# Substitutions in a minibinder against a Fringe-like glycosyltransferase

The target was a Fringe-like glycosyltransferase domain-containing protein from Diptera.

Target sequence: MVLPTVDWYLGKPSISSPLEIHLDSKNTTTNKKITFWFATGGAGFCLSRALTLKMLPIAGGGKFISIGDKIRFPDDVTMGFIIEHLLKVPLTVVDNFHSHLEPMELIRSDTFQDQVSFSYAHMKNQWNVIKVDGFDLKTDPKRFYSLHCQLFPYFSFCPPR

Starting minibinder: QDELENSLKSDAILDKDEDESRRVNIWVLNGILKIRILLFDKYGEFLGQLKSYRYPVSRKQIREAAELAKDGKFTLEQVKKIARQ

Computed backbone of the complex, before any changes:
Amino acid sequence: MVLPTVDWYLGKPSISSPLEIHLDSKNTTTNKKITFWFATGGAGFCLSRALTLKMLPIAGGGKFISIGDKIRFPDDVTMGFIIEHLLKVPLTVVDNFHSHLEPMELIRSDTFQDQVSFSYAHMKNQWNVIKVDGFDLKTDPKRFYSLHCQLFPYFSFCPPR
Amino acid sequence: QDELENSLKSDAILDKDEDESRRVNIWVLNGILKIRILLFDKYGEFLGQLKSYRYPVSRKQIREAAELAKDGKFTLEQVKKIARQ
């Protein structure tokens, strides 16, 4: 349970170590090293109301775009920069978020109702998808309809068990 | 001055295959040429920073690098050669 008056940054990283970036210094040939985690957009993420209120003066009014242009990284990285580096609120890793960079077959089907997100990928001529009974793989290669029918079996397009 | 530095701001794809791409960002700020190589997958997922470089550069070097990068056809070694002299 997270309390609404507390700063929470919830998600899952896509890299194995914190991202290291270098910011320019005005008067030196060396730049400052900064490290931070960021929640990958591919898994999704959640921000508490309290955190979003602290973000407004830093990221509102076009400042998010300006920060992203200055650091030259994608927007999920820019979020992590603002939250972890500027606001000093750490990423809290939540196992129930899933990007396609983790093996989806390892998510137990009896826990599907407890997950926040799922992903899929087809890379290196291989599918990375959840392991779920339902439609055949040719009809439902992403396993989305099969997942739907396991969680909500009452729909008429779902196959009988 | 700001116009010259802004003229070098460039993004290019160094290589890609069916599943992954390496992208390079090149820019200059306060006389420092920055080069950053980023890895992405085909779904646009940022996989990490592979390498970064920084070089102090003159206005002449900035013009040379901007001309090289203008067509989007350059190698990392070509840009580094300009930056090193």
């Amino acid at each position: 349970m997270v309390l609404p008056t507390v700063d929470w940054y919830l998600g899952k990283p896509s890299i194995s170590s914190p991202l290291e970036i270098h910011l320019d210094s005005k008067n030196t040939t060396t730049n400052k090293k900064i490290t931070f985690w960021f929640a990958t957009g591919g898994a999704g993420f959640c921000l508490s109301r309290a955190l979003t209120l602290k973000m407004l003066p830093i990221a509102g009014g076009g400042k998010f775009i300006s920060i992203g242009d200055k650091i030259r990284f994608p927007d999920d990285v820019t979020m992590g920069f603002i939250i972890e580096h500027l606001l000093k609120v750490p990423l809290t890793v939540v196992d129930n978020f899933h990007s396609h960079l983790e093996p989806m077959e390892l998510i137990r089907s009896d826990t599907f109702q407890d997950q926040v997100s799922f992903s899929y990928a087809h890379m290196k001529n291989q599918w990375n998808v959840i392991k779920v009974d339902g439609f055949d793989l040719k009809t439902d290669p992403k396993r989305f309809y099969s997942l739907h029918c396991q969680l909500f079996p009452y729909f008429s397009f779902c196959p009988p068990r | 001055q700001d116009e010259l530095e802004n003229s070098l701001k460039s993004d290019a794809i160094l290589d890609k295959d069916e599943d992954e791409s390496r992208r390079v960002n090149i820019w200059v700020l306060n006389g420092i040429l920055k080069i950053r190589i980023l890895l992405f997958d085909k779904y646009g997922e940022f996989l990490g920073q592979l390498k970064s470089y920084r070089y102090p550069v003159s206005r002449k070097q900035i013009r040379e690098a901007a001309e090289l990068a203008k067509d989007g056809k350059f190698t990392l070694e070509q840009v580094k050669k300009i930056a090193r002299q």

Every structure and binding outcome described here was predicted by computation rather than measured.

## 1. Trp27 to Glu

The starting design was the first template, the best design so far on which each substitution was made. Binder Trp27, in strand 2, lay against target Arg72. In silico, changing it to Glu lowered affinity sharply, and the substitution was dropped. No reliable binding pose emerged. Arginine often stacks on an indole ring, and an opposite charge apparently could not replace that surface.

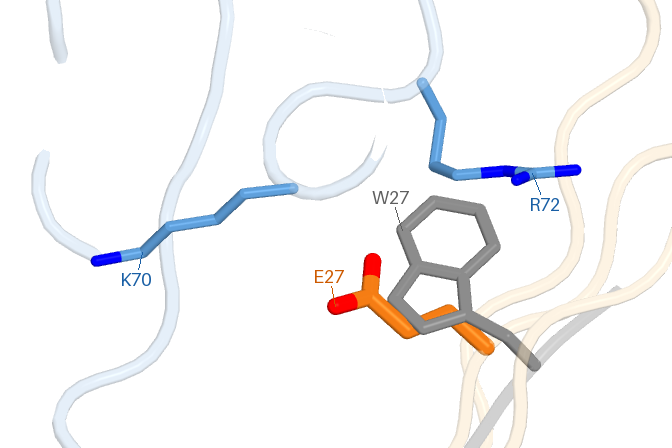
Trp27 to Glu near target Lys70 and Arg72, with the old side chain gray, the new one orange and target residues blue. Each close-up shows one of several predicted models, with close polar atoms joined by dashes; the description keeps to bonds found in a majority of the models.

## 2. Arg36 to Tyr

Binder Arg36, in strand 3, hydrogen-bonded to the backbone of target Ile71 and Arg72 and touched Arg72 and Phe73. With Tyr there, recognition was predicted to deteriorate badly, so the template stood. The variant could not be placed with confidence, perhaps because a long, rigid ring fitted poorly against this target loop.

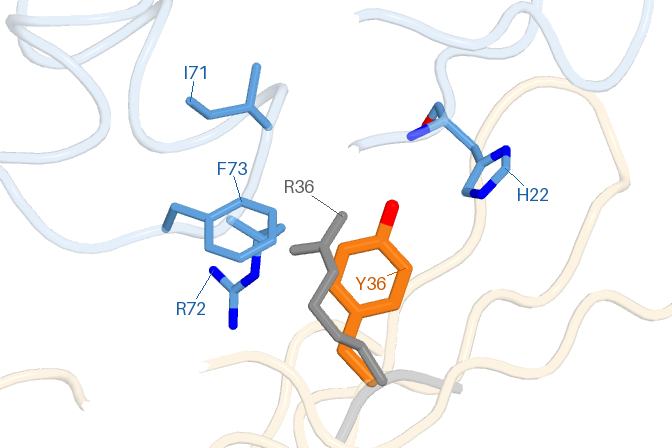
Arg36 to Tyr, with target His22, Ile71, Arg72 and Phe73.

## 3. Leu29 to Tyr

Binder Leu29, in strand 2, rested on target Asp24. Engineered into the template, Tyr greatly loosened predicted binding and was discarded. Its contacts were uncertain, but the larger side chain may have crowded the interface.

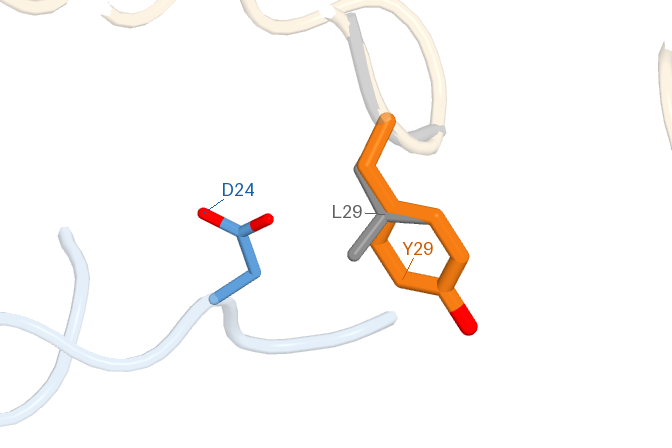
Leu29 to Tyr, overlaid on the template's pose beside target Asp24.

## 4. Lys9 to Leu

Lys9, in a binder loop, touched target Arg72. With Leu, the binder was expected to bind far less tightly, and Lys stayed. No dependable pose was found. Removing a positive charge beside an arginine might seem helpful, so the contacts did not explain this result.

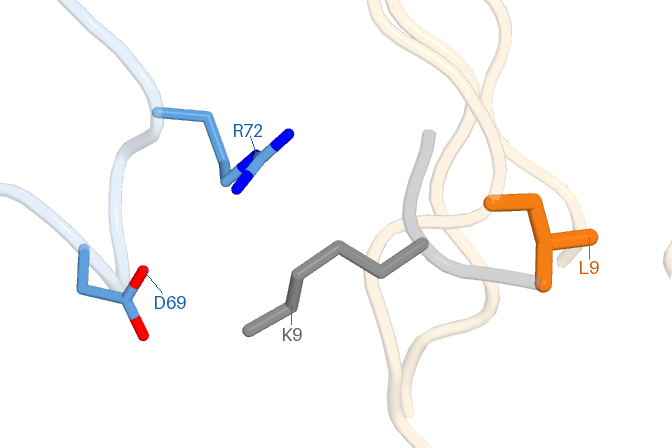
Lys9 to Leu, overlaid on the template's pose near target Asp69 and Arg72.

## 5. Glu45 to Asp

Glu45, in a binder loop, contacted target Thr40, His100 and Leu101. Versus the template, the Asp variant was predicted to be much the weaker binder and was set aside. Its placement was unresolved. Asp keeps the charge but is one methylene shorter, suggesting that reach mattered.

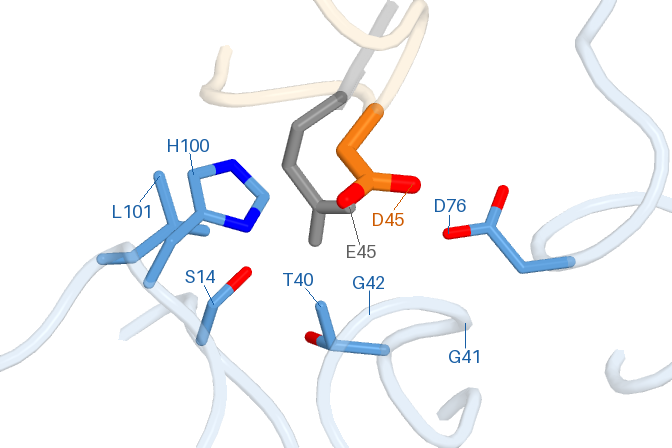
Glu45 to Asp, with target residues including Thr40, His100 and Leu101.

## 6. Trp27 to Tyr

This step put Tyr in place of binder Trp27, which lay against target Arg72. It amounted to a large downgrade in predicted binding, and Trp remained. As with Glu, no convincing complex formed in the model. An aromatic ring alone seemed insufficient, pointing to a need for the broader indole.

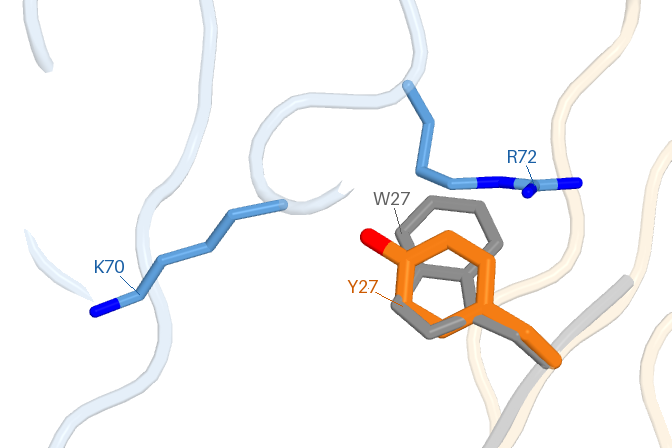
Trp27 to Tyr, overlaid on the template's pose near target Lys70 and Arg72.

## 7. Asp19 to Glu

Asp19, in a binder loop, touched target Met123 and Lys124 and hydrogen-bonded to the latter's backbone. In silico, Glu left affinity about the same, and the template kept Asp. Glu made the same contacts, so the loop probably accommodated the extra length.

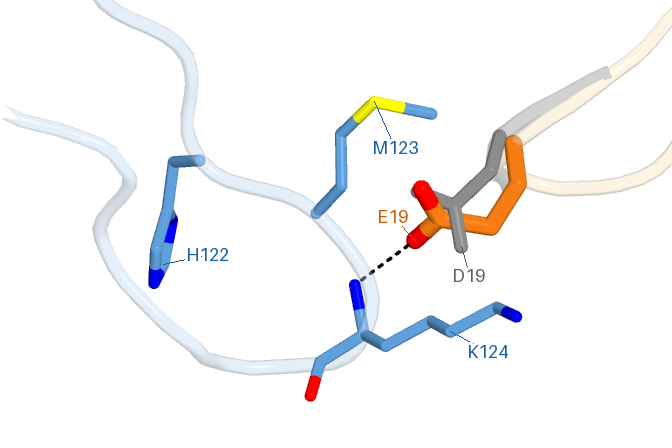
Asp19 to Glu, with target His122, Met123 and Lys124.

## 8. Tyr43 to Ser

Tyr43, in a binder loop, nestled against target His100, Ala121 and Met123 and hydrogen-bonded to the backbone of His122. On changing it to Ser, recognition was predicted to deteriorate severely, so Tyr stayed. The variant had no trustworthy pose. Ser retains a hydroxyl but presumably could neither fill the ring's space nor reach as far.

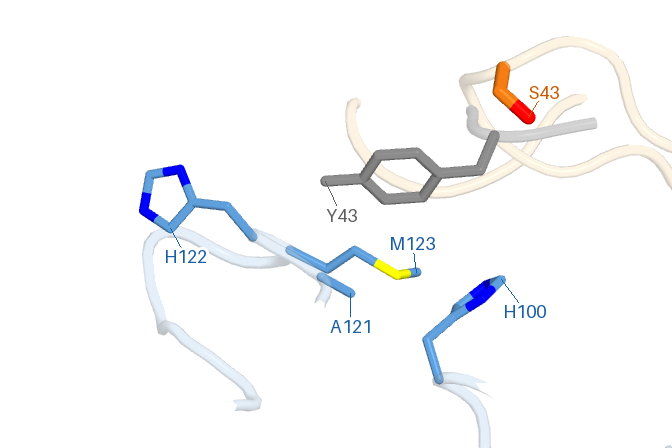
Tyr43 to Ser, overlaid on the template's pose with target His100, Ala121, His122 and Met123.

## 9. Leu38 to Asn

Binder Leu38, in strand 3, leaned on target Phe73. Built into the template, Asn loosened modelled binding greatly and was rejected. New contacts could not be assigned, but a polar amide was probably a poor partner for the hydrophobic ring.

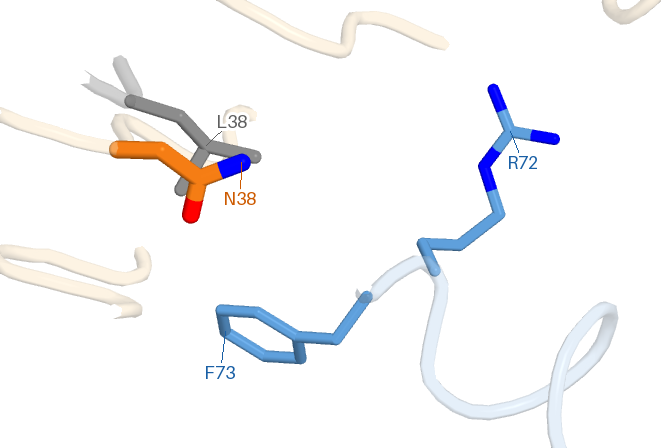
Leu38 to Asn, overlaid on the template's pose near target Arg72 and Phe73.

## 10. Phe40 to Ile

Binder Phe40, also in strand 3, sat against target Pro74. With Ile, the binder was expected to bind much less tightly, and Phe was retained. The pose became uncertain. Proline packs well on aromatic faces, which a branched aliphatic side chain may have been unable to imitate.

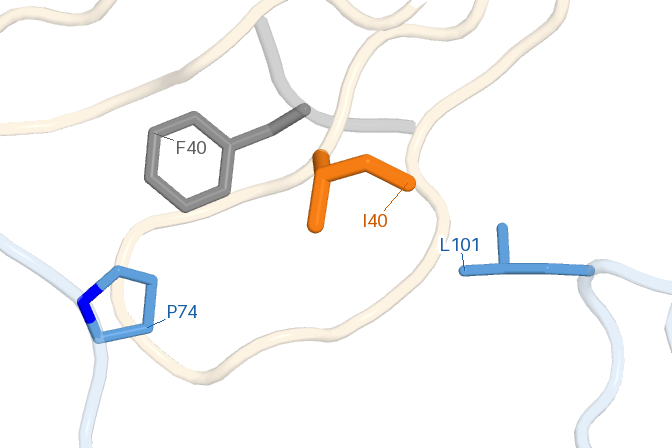
Phe40 to Ile, with target Pro74 and Leu101.

## 11. Glu3 to Asp

Binder Glu3, in helix 1, had no consistent contact with the target. Compared with the template, the Asp variant was computed to be a far weaker binder and was dropped. It lacked a reliable pose, and the contacts offered no explanation. Asp favors helices less than Glu does, so an effect on the fold was one possibility.

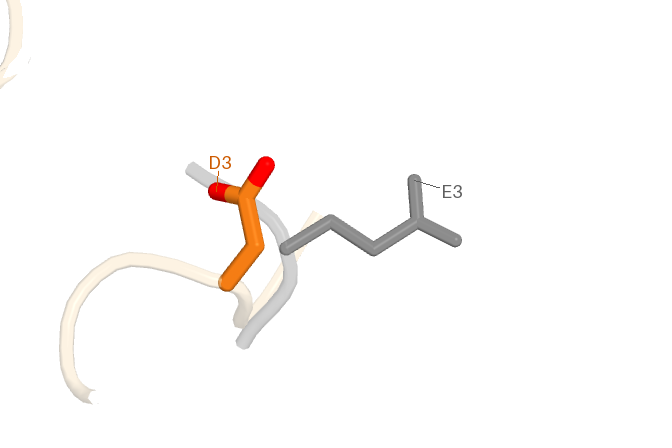
Glu3 to Asp, with no target residue close enough to be drawn.

## 12. Asp41 to Leu

Binder Asp41, in strand 3, hydrogen-bonded to target His100. Leu represented a steep downgrade in predicted binding, leaving the template unchanged. The model settled on no clear arrangement. Leu's side chain cannot form hydrogen bonds, which likely cost the binder a polar anchor.

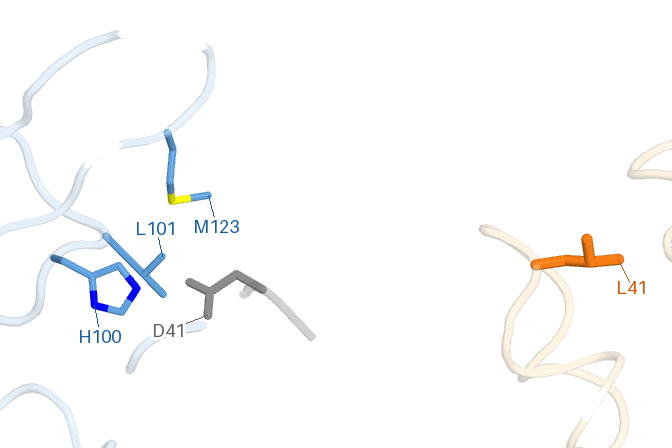
Asp41 to Leu, overlaid on the template's pose with target His100, Leu101 and Met123.

## 13. Asp19 to Asn

This step replaced binder Asp19, which touched target Met123 and Lys124, with neutral Asn. In silico, affinity hardly changed, and Asp stayed. Asn lost the packing but kept the hydrogen bond to the target's Lys124 backbone. Together with the Glu variant, this suggested that neither charge nor exact length was critical.

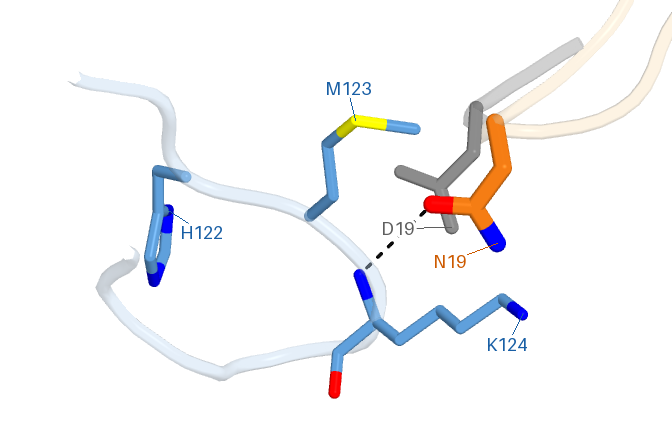
Asp19 to Asn, with target His122, Met123 and Lys124.

## 14. Arg36 to His

Binder Arg36 bonded to the backbone of target Ile71 and Arg72 and lay against Arg72 and Phe73. With His there, recognition was predicted to improve, and this variant became the template.

His36 kept only the contact with target Phe73. Elsewhere, binder Trp27 gained a hydrogen bond to the backbone of target Lys70, and binder Asn30 met target Ser25 and Lys26. Binder Asp11 lost its salt bridge to target Arg72, and binder Leu29 left target Asp24. A compact, mostly neutral ring may have eased repulsion from target Arg72 without the bulk of Tyr, letting the interface resettle.

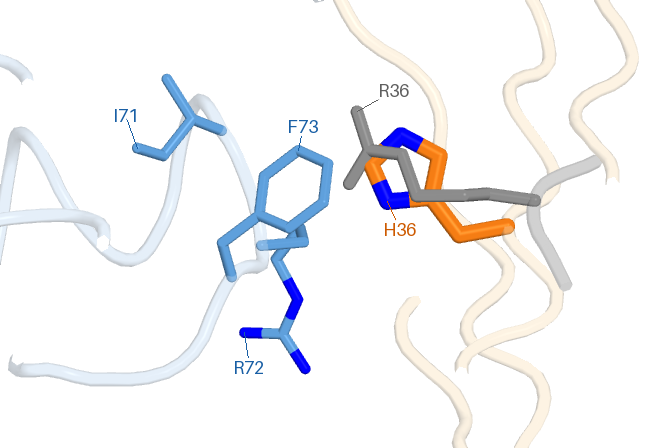
Arg36 to His, with target Ile71, Arg72 and Phe73.

## 15. Glu45 to Asp

In the His36 template, binder Glu45 hydrogen-bonded to target Thr40 and touched His100 and Leu101. Versus that template, the Asp variant was predicted to be the weaker binder and was not kept. Asp45 touched and hydrogen-bonded to target His100 but lost Thr40 and Leu101, supporting the inference about reach from step 5.

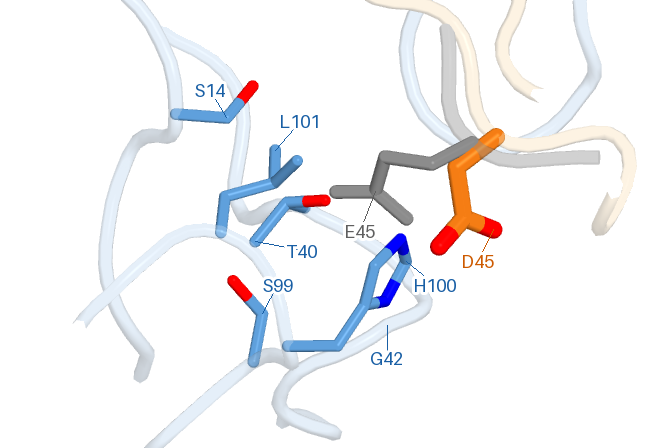
Glu45 to Asp, with target residues including Thr40, Ser99, His100 and Leu101.

## 16. Gln49 to Glu

Binder Gln49, in strand 4, rested against target Phe73 in this template. Glu was a major downgrade in computed binding, so Gln remained. No pose was well supported. A negative charge may have been unwelcome beside the target's Phe73 ring and nearby Glu20.

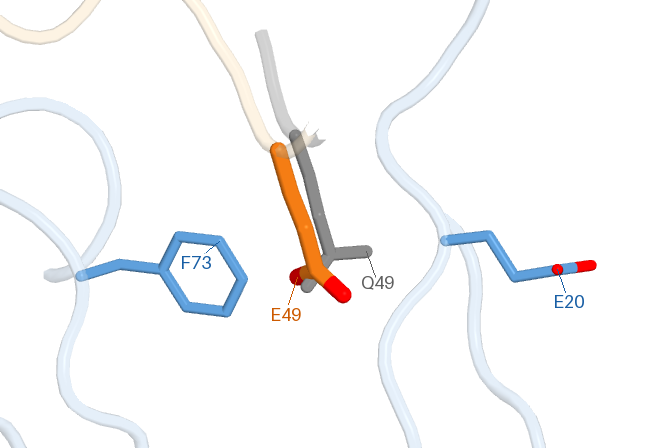
Gln49 to Glu, overlaid on the template's pose with target Glu20 and Phe73.

## 17. Arg54 to Tyr

Binder Arg54, in strand 4, touched target His22 and Asn31 and formed a salt bridge with Asp24. In silico, Tyr lowered affinity greatly and was discarded. Its position on the target was unclear, but losing the positive partner for target Asp24 was a plausible cause.

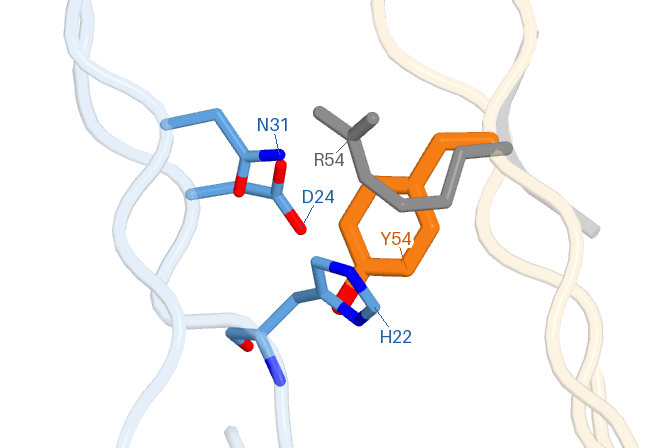
Arg54 to Tyr, overlaid on the template's pose with target His22, Asp24 and Asn31.

## 18. Lys34 to Arg

Binder Lys34, in strand 3, formed a salt bridge with target Asp24. On changing it to Arg, recognition was predicted to improve, and the substitution was carried forward.

Arg34 kept the bridge and added hydrogen bonds to the backbone of target His22 and Asp24, probably because its guanidinium group can engage several acceptors at once. Binder Asn30 traded packing against target Lys26 for a hydrogen bond between their backbones, and binder Ile32 met target Ser25. Less favorably, binder Arg54 stopped packing against target Asn31, and binder Lys9 came close to the like charge of target Arg72.

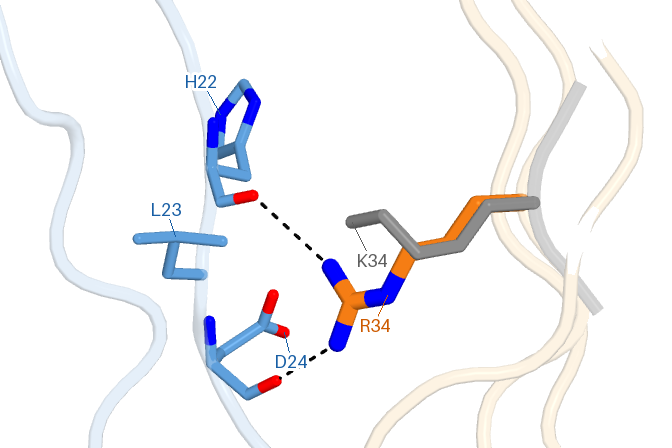
Lys34 to Arg, with target His22, Leu23 and Asp24.

## What the predictions favored

The best design combined Arg36 to His with Lys34 to Arg. Its interface was modelled with confidence, and it was predicted to bind far better than the starting design.

Final sequence: QDELENSLKSDAILDKDEDESRRVNIWVLNGILRIHILLFDKYGEFLGQLKSYRYPVSRKQIREAAELAKDGKFTLEQVKKIARQ

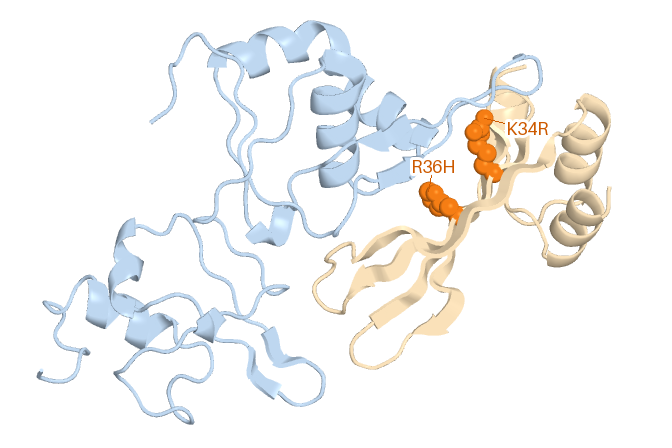
The final complex, with the target pale blue, the binder pale orange and the substituted binder side chains Arg34 and His36 as orange spheres.

Around target Arg72, Phe73 and Pro74, the predictions favored a broad indole at binder position 27, a compact His at 36, hydrophobic Leu at 38 and aromatic Phe at 40. Binder Phe46 occupied the adjoining hydrophobic patch, although it was never varied. Near target Asp24, they favored positive side chains, with Arg at binder positions 34 and 54. Around target His100, they favored the binder's hydrogen-bonding Asp41, the full ring of Tyr43 and the reach of Glu45.

Binder position 19 accepted Asp, Glu or Asn. The binder changes to avoid, according to the predictions, were shrinking the contact aromatics, shortening Glu45, exchanging polar and hydrophobic character at 38 or 41, adding a negative charge at 49, and placing Tyr at 29, 36 or 54. Binder Glu3 and Lys9 were also preferred over the replacements tried, for reasons the contacts did not reveal.